# Tuning a nanobody against an Aequorivita YceI-like protein

The target is a lipid/polyisoprenoid-binding YceI-like domain-containing protein from Aequorivita.

Target sequence: MNPFILCCLVFILSLKGWTQNDFKTKTVQILASSELFIKGDTNISEFNCNFNTLYLGEFKLVTYSKKENEIRFKDAILSLKNKGFDCGNSAINKDFHSLLKTKEYPIITLELTEITLNEYKKGTARVKITIAGTKKEYSFPIDFFSSPINRYVGKLKLDIRDFNLEPPKKMFGLIVIDEKIEINFDLVAEIF

Starting nanobody, numbered sequentially along the chain: QVQLQESGGGLVQPGGSLRLSCAASGFTFSLYNMYWVRQAPEKGLEWVSTITYIKGIAYYKDSVKGRFTVSRDNAKNTLYLQMNSLKPEDAAQYYCARTEVNRRELSVSLYRGQGTQVTVSS

Structure prediction before any mutation:
């Protein structure tokens, strides 16, 4: 064993011990009935790129701590393979992959770090998003329903230029793709 | 159109066995967690068992553990509940179910079939 690797493992274990007094771990499955899509616009039309949520059905361990009106999460990560999106048209799919630099960065990562409960069935989610190697943090409103099955609904608006991406121009600039996109999700989850 | 058709209920003596079946159509059965729920007269709906679509992991209400076995056959789009060592308290209308999401309303419910009656008499 490389001594450097062993030292890093010991450090990680020490940090974990300090935070576990208030944390619980649950097994979570995101069900195939969920929806996730990216909505975008051009000067002439809208488009939707739907994610195949069958890729999200693997069991995940999610660690969380709830205090009053705040839920903090550890390791609540969704990994979205860019190839799992279908924009409904082969030409749009090619533009989508070119825009996101899928060849170099094949995965979008969404890490849920916090939910603040505002009122009945409403909250604010804090998420770290990695697109094309750039990580950004967002807060946005969500609606949720718990029991007997959990459901989380929200829209996350972002500007692709925050991730050092530029919308392509089509047909010599006659078609302009809007840099603002919206990630829509309606996640149905079972907690075991 | 989603359809769930339960069968296999009947009259059995205490300690007896029954095998319930649920034929599914109108959806991709292999991609859904499936549930058995039951309702006795003048009682609420009660969860009995869950079987997941990934790895077929089974979960049971404590009172039926060791007596009931849930299984699925994805090639036949069929859910099963093998019920052994039946007790009078197991008498109920049994339903198979899957999740149903209403996009118009913020809700998730269980879609269930018409059910099949299990009667346990001494």
């Amino acid at each position: 064993m490389n001594p450097f690797i062993l030292c890093c493992l010991v450090f990680i274990l020490s940090l974990k011990g300090w935070t576990q007094n208030d944390f619980k771990t649950k097994t979570v499955q995101i069900l195939a009935s969920s929806e996730l899509f990216i909505k975008g616009d051009t000067n002439i039309s809208e488009f939707n790129c739907n994610f195949n949520t069958l890729y999200l059905g693997e069991f995940k361990l999610v660690t969380y701590s709830k205090k009053e009106n705040e839920i903090r999460f550890k390791d609540a990560i969704l990994s979205l393979k860019n190839k799992g999106f279908d924009c409904g048209n082969s030409a749009i799919n090619k533009d989508f992959h070119s825009l996101l630099k899928t060849k170099e960065y094949p995965i979008i990562t969404l890490e849920l770090t916090e939910i603040t409960l505002n009122e009945y069935k409403k909250g604010t989610a804090r998420v770290k998003i990695t697109i094309a190697g750039t990580k950004k943090e967002y807060s946005f409103p969500i609606d949720f329903f718990s029991s007997p099955i959990n459901r989380y609904v929200g829209k996350l608006k972002l500007d692709i230029r925050d991730f050092n991406l530029e919308p392509p121009k089509k047909m010599f600039g006659l078609i302009v793709i809007d840099e603002k996109i919206e990630i829509n999700f309606d996640l149905v989850a079972e907690i075991f | 159109q989603v359809q769930l058709q339960e069968s296999g209920g009947g009259l059995v003596q205490p300690g007896g066995s029954l095998r319930l079946s649920c034929a599914a159509s109108g959806f991709t059965f292999s991609l859904y967690n499936m549930y058995w729920v039951r309702q006795a007269p003048e009682k609420g709906l009660e969860w009995v068992s869950t079987i997941t679509y990934i790895k077929g992991i089974a979960y049971y209400k404590d009172s039926v553990k060791g007596r009931f076995t849930v299984s699925r056959d994805n090639a036949k789009n069929t859910l099963y509940l093998q019920m052994n060592s039946l007790k009078p308290e197991d008498a109920a209308q049994y339903y198979c179910a899957r999740t149903e999401v209403n996009r118009r309303e913020l809700s998730v419910s269980l879609y269930r079939g018409q059910g099949t009656q299990v009667t346990v008499s001494s």

All structures and binding outcomes here are computed rather than measured.

## 1. L31→Y and R103→D

The variant L31→Y, R103→D is classed as strongly affinity-reducing in the prediction. Binder L31, in CDR1, originally rests against target L54, while R103, in CDR3, forms salt bridges with target E35 and D186 and hydrogen-bonds to the S33 backbone. The variant has no reliable pose. Aspartate may be repelled by those two acids, though its effect is not isolated. The starting design remains the running best.

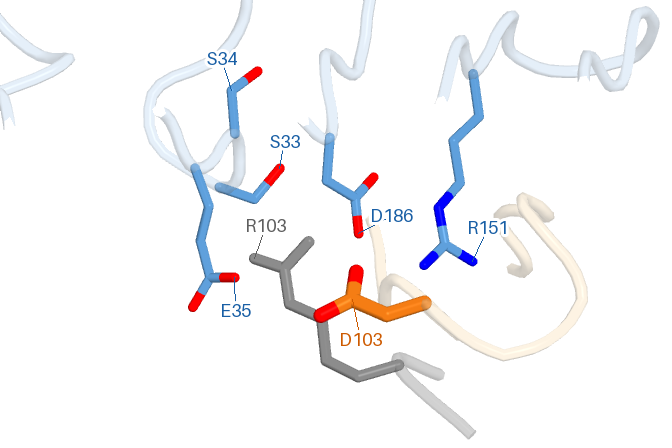
R103→D overlaid on the earlier pose near target S33, E35 and D186, with the old side chain gray, the new one orange and target residues blue. Here and below, any dashes link polar atoms that lie close in one sampled model; a bond that most other predictions lack is treated as absent in the text.

## 2. R103→K

The predicted outcome of R103→K for target engagement is an improvement. Lysine keeps the positive charge but holds no steady contact, giving up arginine's salt bridges along with its closeness to target R151. Binder L106 and S107 gain packing against target K121 and F145, respectively. Less repulsion from R151, or a resettled CDR3, may explain the gain. K103 is carried forward.

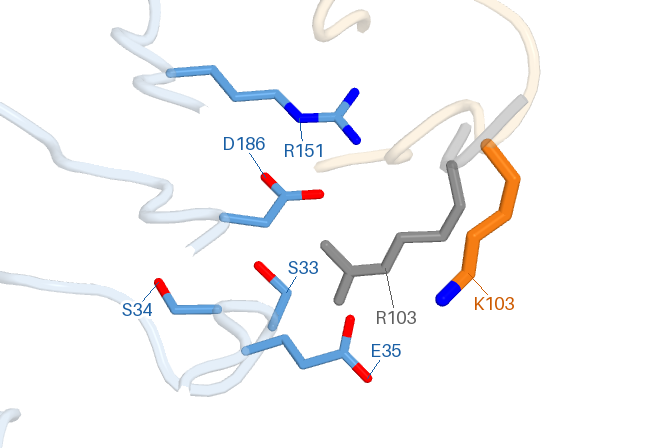
R103→K beside target E35, R151 and D186.

## 3. L106→I

Here is what L106→I does to this binder: it sharply lowers predicted affinity. This CDR3 residue still touches target D143, F144 and V153, but loses K121, F145 and its backbone hydrogen bond to R151. Isoleucine branches closer to the backbone than leucine, which may fit poorly in this version of the interface. The running best keeps leucine.

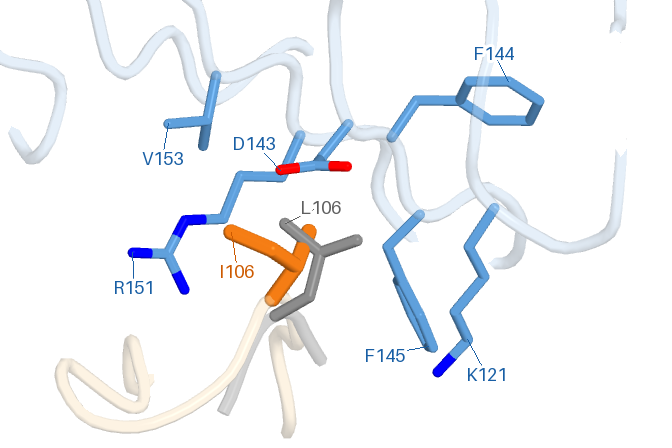
L106→I among target K121, D143, F144, F145 and V153.

## 4. L31→Y, I54→L, I57→T and L106→I

Together, L31→Y, I54→L, I57→T and L106→I are predicted to be affinity-enhancing. Binder Y31 still meets target L54. In CDR2, binder L54 keeps target G57 but releases E58 and F59, while T57 stays against target F59. Unmutated binder Y53 gains packing with target Q29 and L31 and a hydrogen bond to the I30 backbone.

I106, harmful alone, now reaches target F145 and R151, suggesting that the other mutations accommodate or outweigh it. All four enter the running best.

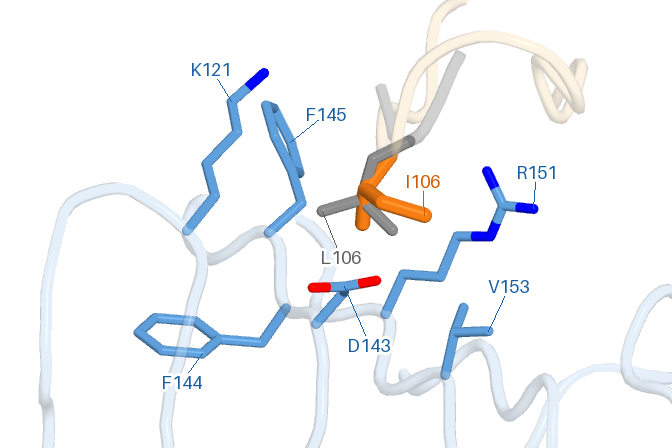
L106→I with target D143, F144, F145, R151 and V153.

## 5. Y31→L and L54→F

For Y31→L with L54→F, the computed outcome is a large loss of binding. Binder residue 31 still touches target L54, and the new phenylalanine spreads from target G57 onto E58 and F59. These broader contacts do not explain the loss, and either mutation could be responsible. Neither is kept.

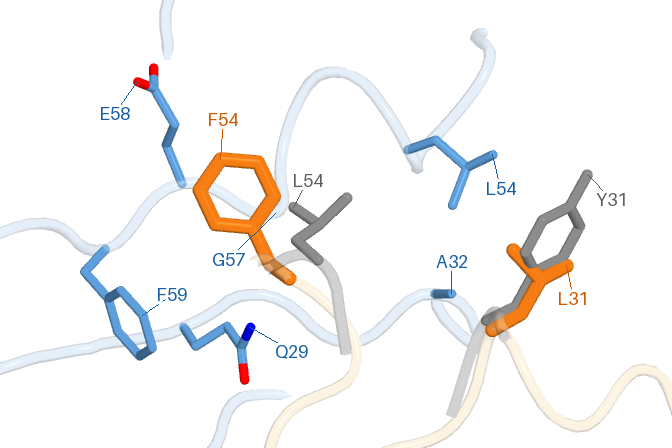
L54→F and Y31→L near target L54, G57, E58 and F59.

## 6. L54→A and N102→D

Here is what L54→A and N102→D do: they greatly lower modelled affinity. Alanine loses leucine's contact with target G57, and neighbouring binder Y53 leaves target L31. In CDR3, D102 preserves the backbone hydrogen bond to target R151. Thinner CDR2 packing is a plausible cause, although the added charge may also matter. The running best stands.

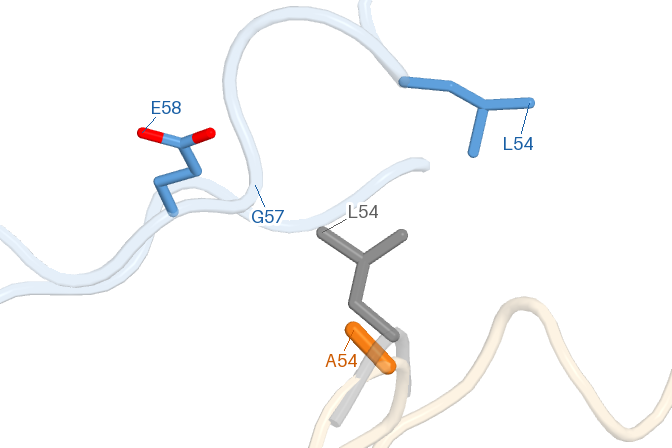
L54→A facing target L54, G57 and E58.

## 7. K103→R and S107→E

The prediction classifies K103→R with S107→E as affinity-enhancing. K103, which by now pairs with target E35, gives way to an arginine that bridges to D186 and hydrogen-bonds to the S33 backbone, despite nearby R151. Binder E107 keeps serine's packing against target F145 and trades a backbone bond to R151 for a salt bridge with K121.

Since lysine wins in variant 2, either the glutamate supplies this gain or the altered interface now suits arginine. Both mutations are carried forward.

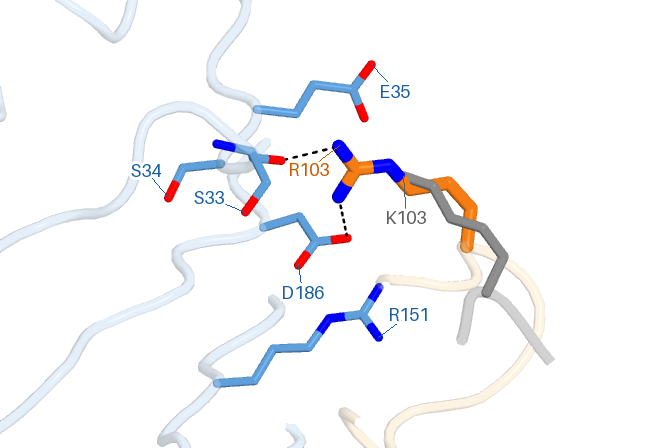
K103→R near target S33, E35, R151 and D186.

## 8. N102→Q and V108→F

The expected outcome of N102→Q and V108→F for target engagement is a large loss. In the running best, N102 makes a backbone hydrogen bond to target R151, and V108 nestles among target F145, I149 and R151. The variant cannot be placed with confidence. A phenyl ring may overfill valine's space, but glutamine could contribute too. Both are dropped.

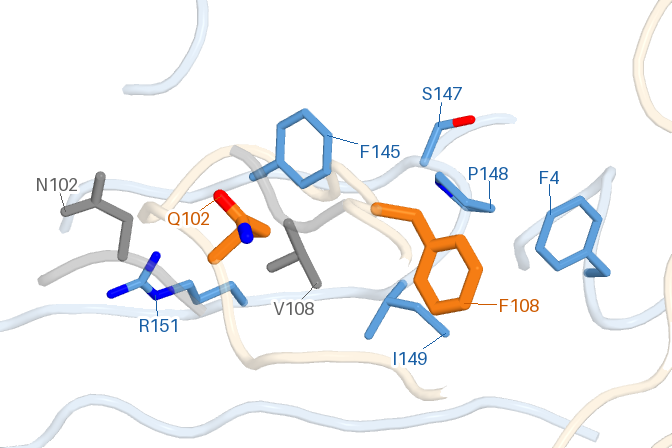
V108→F and N102→Q overlaid on the earlier pose near target F145, I149 and R151.

## 9. V101→I

Here is what V101→I does: it leaves predicted affinity about the same. Either side chain at this CDR3 position lies against target V188, so the extra carbon seems to be tolerated without adding anything useful. The running best retains valine.

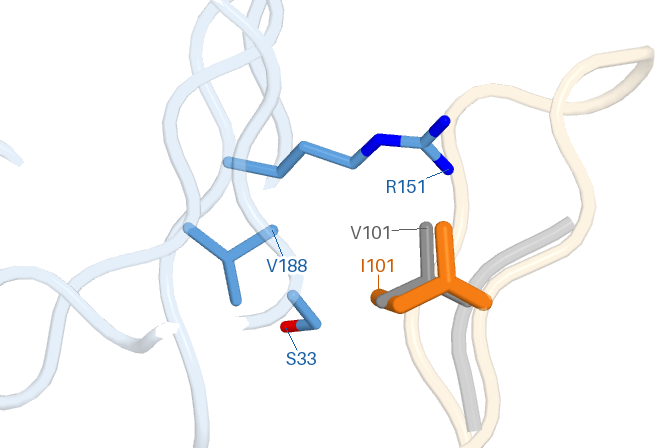
V101→I beside target S33, R151 and V188.

## 10. Y35→R and N102→Q

The variant Y35→R, N102→Q is computed to be affinity-reducing. Binder Y35, in CDR1, both packs against and hydrogen-bonds to target E190, and arginine replaces this with a salt bridge. Q102 keeps the backbone bond to target R151. The charge pair may not repay the lost aromatic packing, or glutamine may carry its own cost. Neither is adopted.

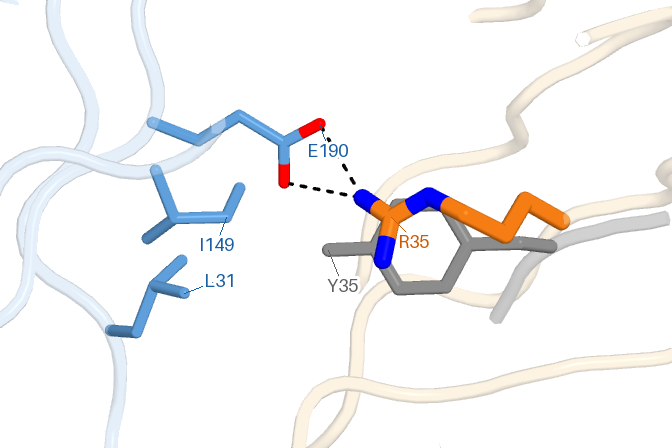
Y35→R near target L31, I149 and E190.

## 11. L54→Q, N102→Q, I106→Y and E107→V

The modelled outcome of L54→Q, N102→Q, I106→Y and E107→V is a steep loss of binding. Binder Q54 adds a hydrogen bond to the target's E58 backbone, and Q102 keeps its bond to R151. However, Y106 loses packing with target D143, F144 and R151, and V107 gives up target F145 and the K121 salt bridge. A poorer CDR3 fit plausibly outweighs the new bond. The running best is unchanged.

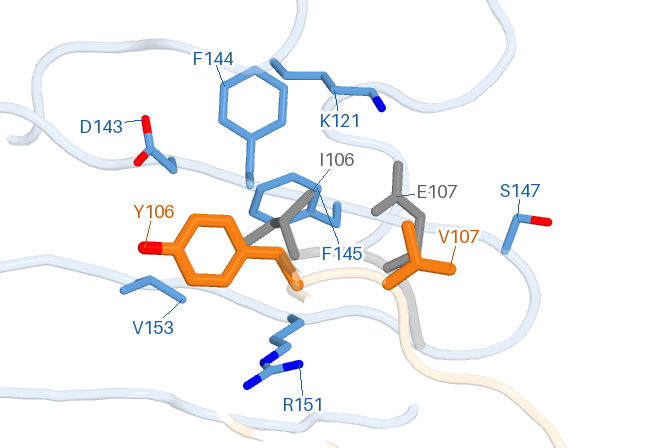
I106→Y and E107→V with target K121, D143, F144, F145 and R151.

## 12. Y53→F and E107→I

Here is what Y53→F and E107→I do: they lower expected affinity severely. Binder Y53 hydrogen-bonds to the backbone of target I30 and A32, while E107 pairs with target K121 and lies against F145. The mutations remove a hydroxyl and a carboxylate, probably sacrificing those polar links, though no dependable pose is available to confirm it. Both are discarded.

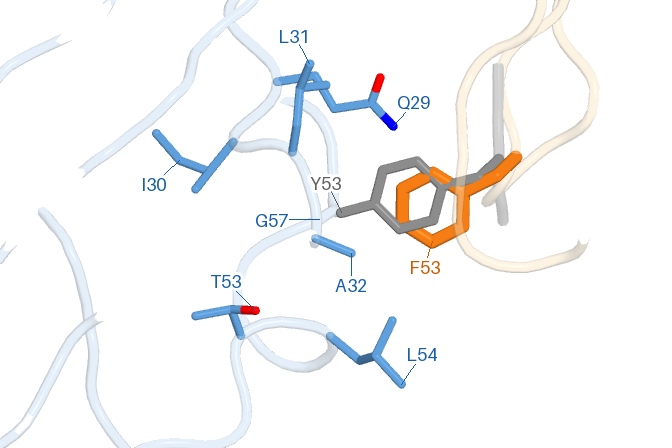
Y53→F overlaid on the earlier pose beside target Q29, I30, L31 and A32.

## 13. E100→V and S109→R

The pair E100→V and S109→R is classed as enhancing predicted affinity. Neither CDR3 position touches the target steadily, before or after. Nearby, binder V101 gains contact with target S33, and R103 adds a salt bridge to E35. The benefit may therefore be indirect, through loop shape or a more positive overall charge. Both join the running best.

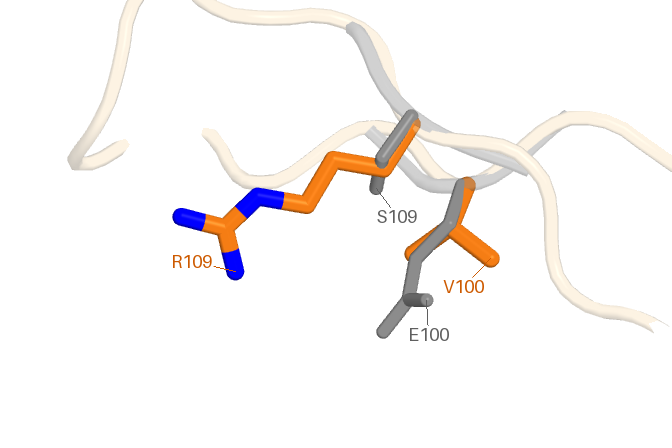
E100→V and S109→R, with no target residue close enough to draw.

## 14. T52→F

The predicted outcome of T52→F for target engagement is a large loss. This small CDR2 threonine sits against target F59 and F192. Another aromatic ring might seem a natural partner, but the variant yields no trustworthy pose, suggesting there is too little room for one. Threonine stays.

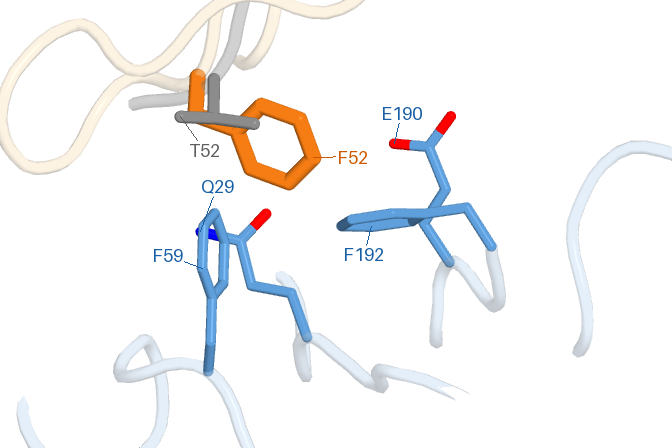
T52→F near target F59, E190 and F192.

## 15. T52→D, Y53→Q, T99→M and E107→M

Here is what T52→D, Y53→Q, T99→M and E107→M do: they cut computed affinity sharply. Beforehand, binder T52 meets target F59 and F192, Y53 lies along target Q29 to A32, and T99 and E107 touch target I149 and F145, respectively. The new binding geometry is uncertain. Placing a charge against aromatic rings and removing tyrosine's broad face could both be costly. None is kept.

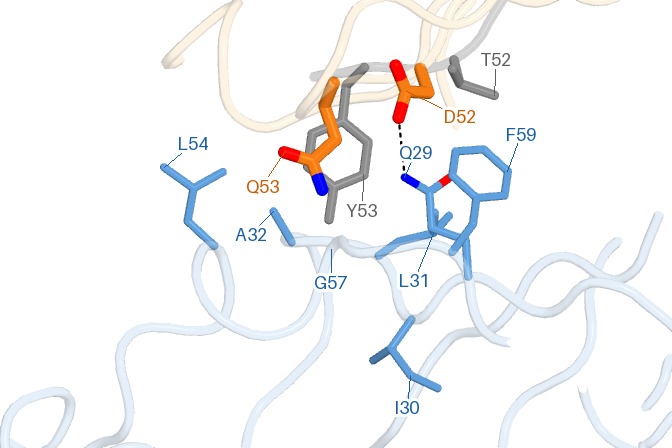
Y53→Q and T52→D near target Q29, I30, L31, A32 and F59.

## 16. Y35→I, T57→Y, Y59→R and R103→K

The combination Y35→I, T57→Y, Y59→R and R103→K is predicted to be strongly affinity-reducing. It alters the binder's partners for target E190, F59, F192 and the E35/D186 pair, respectively. Isoleucine cannot supply tyrosine's side-chain hydrogen bond, which may matter, but no reliable pose emerges and no single cause can be assigned. The running best holds.

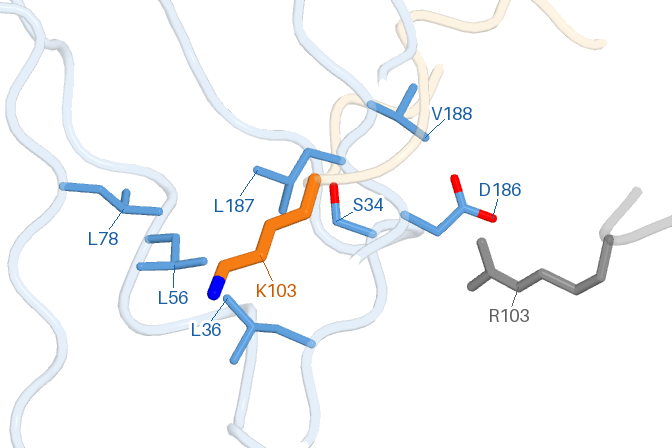
R103→K overlaid on the earlier pose near target S34, D186 and V188.

## 17. Y31→F, T50→S, Y59→D and R103→K

For Y31→F, T50→S, Y59→D and R103→K, the modelled outcome is a large loss of binding. Binder F31 still meets target L54. In CDR2, where T50 and Y59 both cover target F192, serine loses steady contact and aspartate only grazes it. K103 merely brushes target E35 and R151, without arginine's salt bridges or bond to S33. Losses at either patch could explain the result, and none of these mutations is retained.

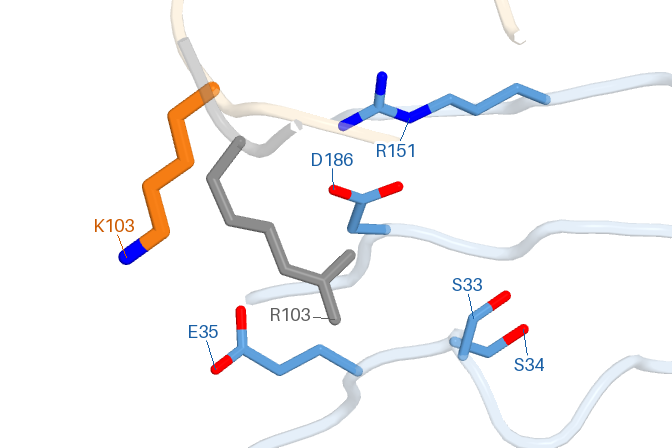
R103→K beside target S33, E35, R151 and D186.

## The final design and what this target wants

Variant 13 is the overall best, predicted to bind far better than the start. It carries L31→Y, I54→L, I57→T, E100→V, L106→I, S107→E and S109→R.

Final sequence: QVQLQESGGGLVQPGGSLRLSCAASGFTFSYYNMYWVRQAPEKGLEWVSTITYLKGTAYYKDSVKGRFTVSRDNAKNTLYLQMNSLKPEDAAQYYCARTVVNRREIEVRLYRGQGTQVTVSS

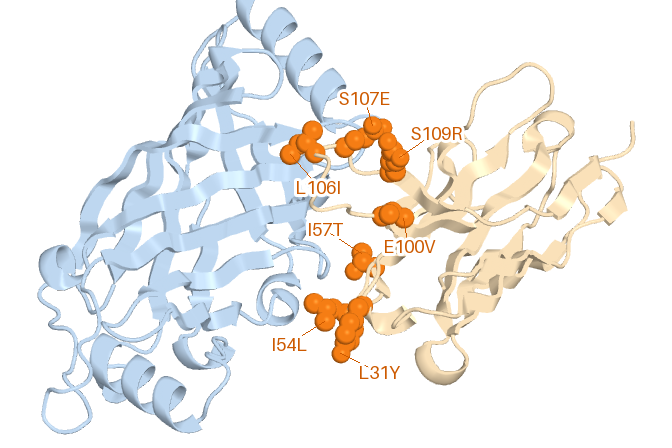
The final complex, with the target pale blue, the binder pale orange and side chains that differ from the start as orange spheres.

In CDR1 and CDR2, the predictions favor tyrosines that both pack and hydrogen-bond: binder Y35 at target E190, alongside binder N33, and Y53 along target Q29 to A32. Binder Y31 and L54 cover the target's L54 to E58 stretch. Compact threonines at binder 50, 52 and 57, with aromatic Y59, suit the patch formed by target F59 and F192.

In CDR3, they favor backbone hydrogen bonds to target R151 and modest aliphatic side chains at binder 101, 106 and 108, facing target F145, I149, V153 and V188. Binder 103 suits a positive charge near target E35 and D186, with arginine accompanying glutamate at 107 in the best design. V100 and R109 help as a pair without steady contact.

The predictions argue most directly against bulk at binder 52. Combined mutations also caution against aromatics at 54, 106 or 108, acids at 52, 59 or 103, replacing N102, and hydrophobic residues at 107. Even a swap as small as leucine to isoleucine needs judging in the design that carries it.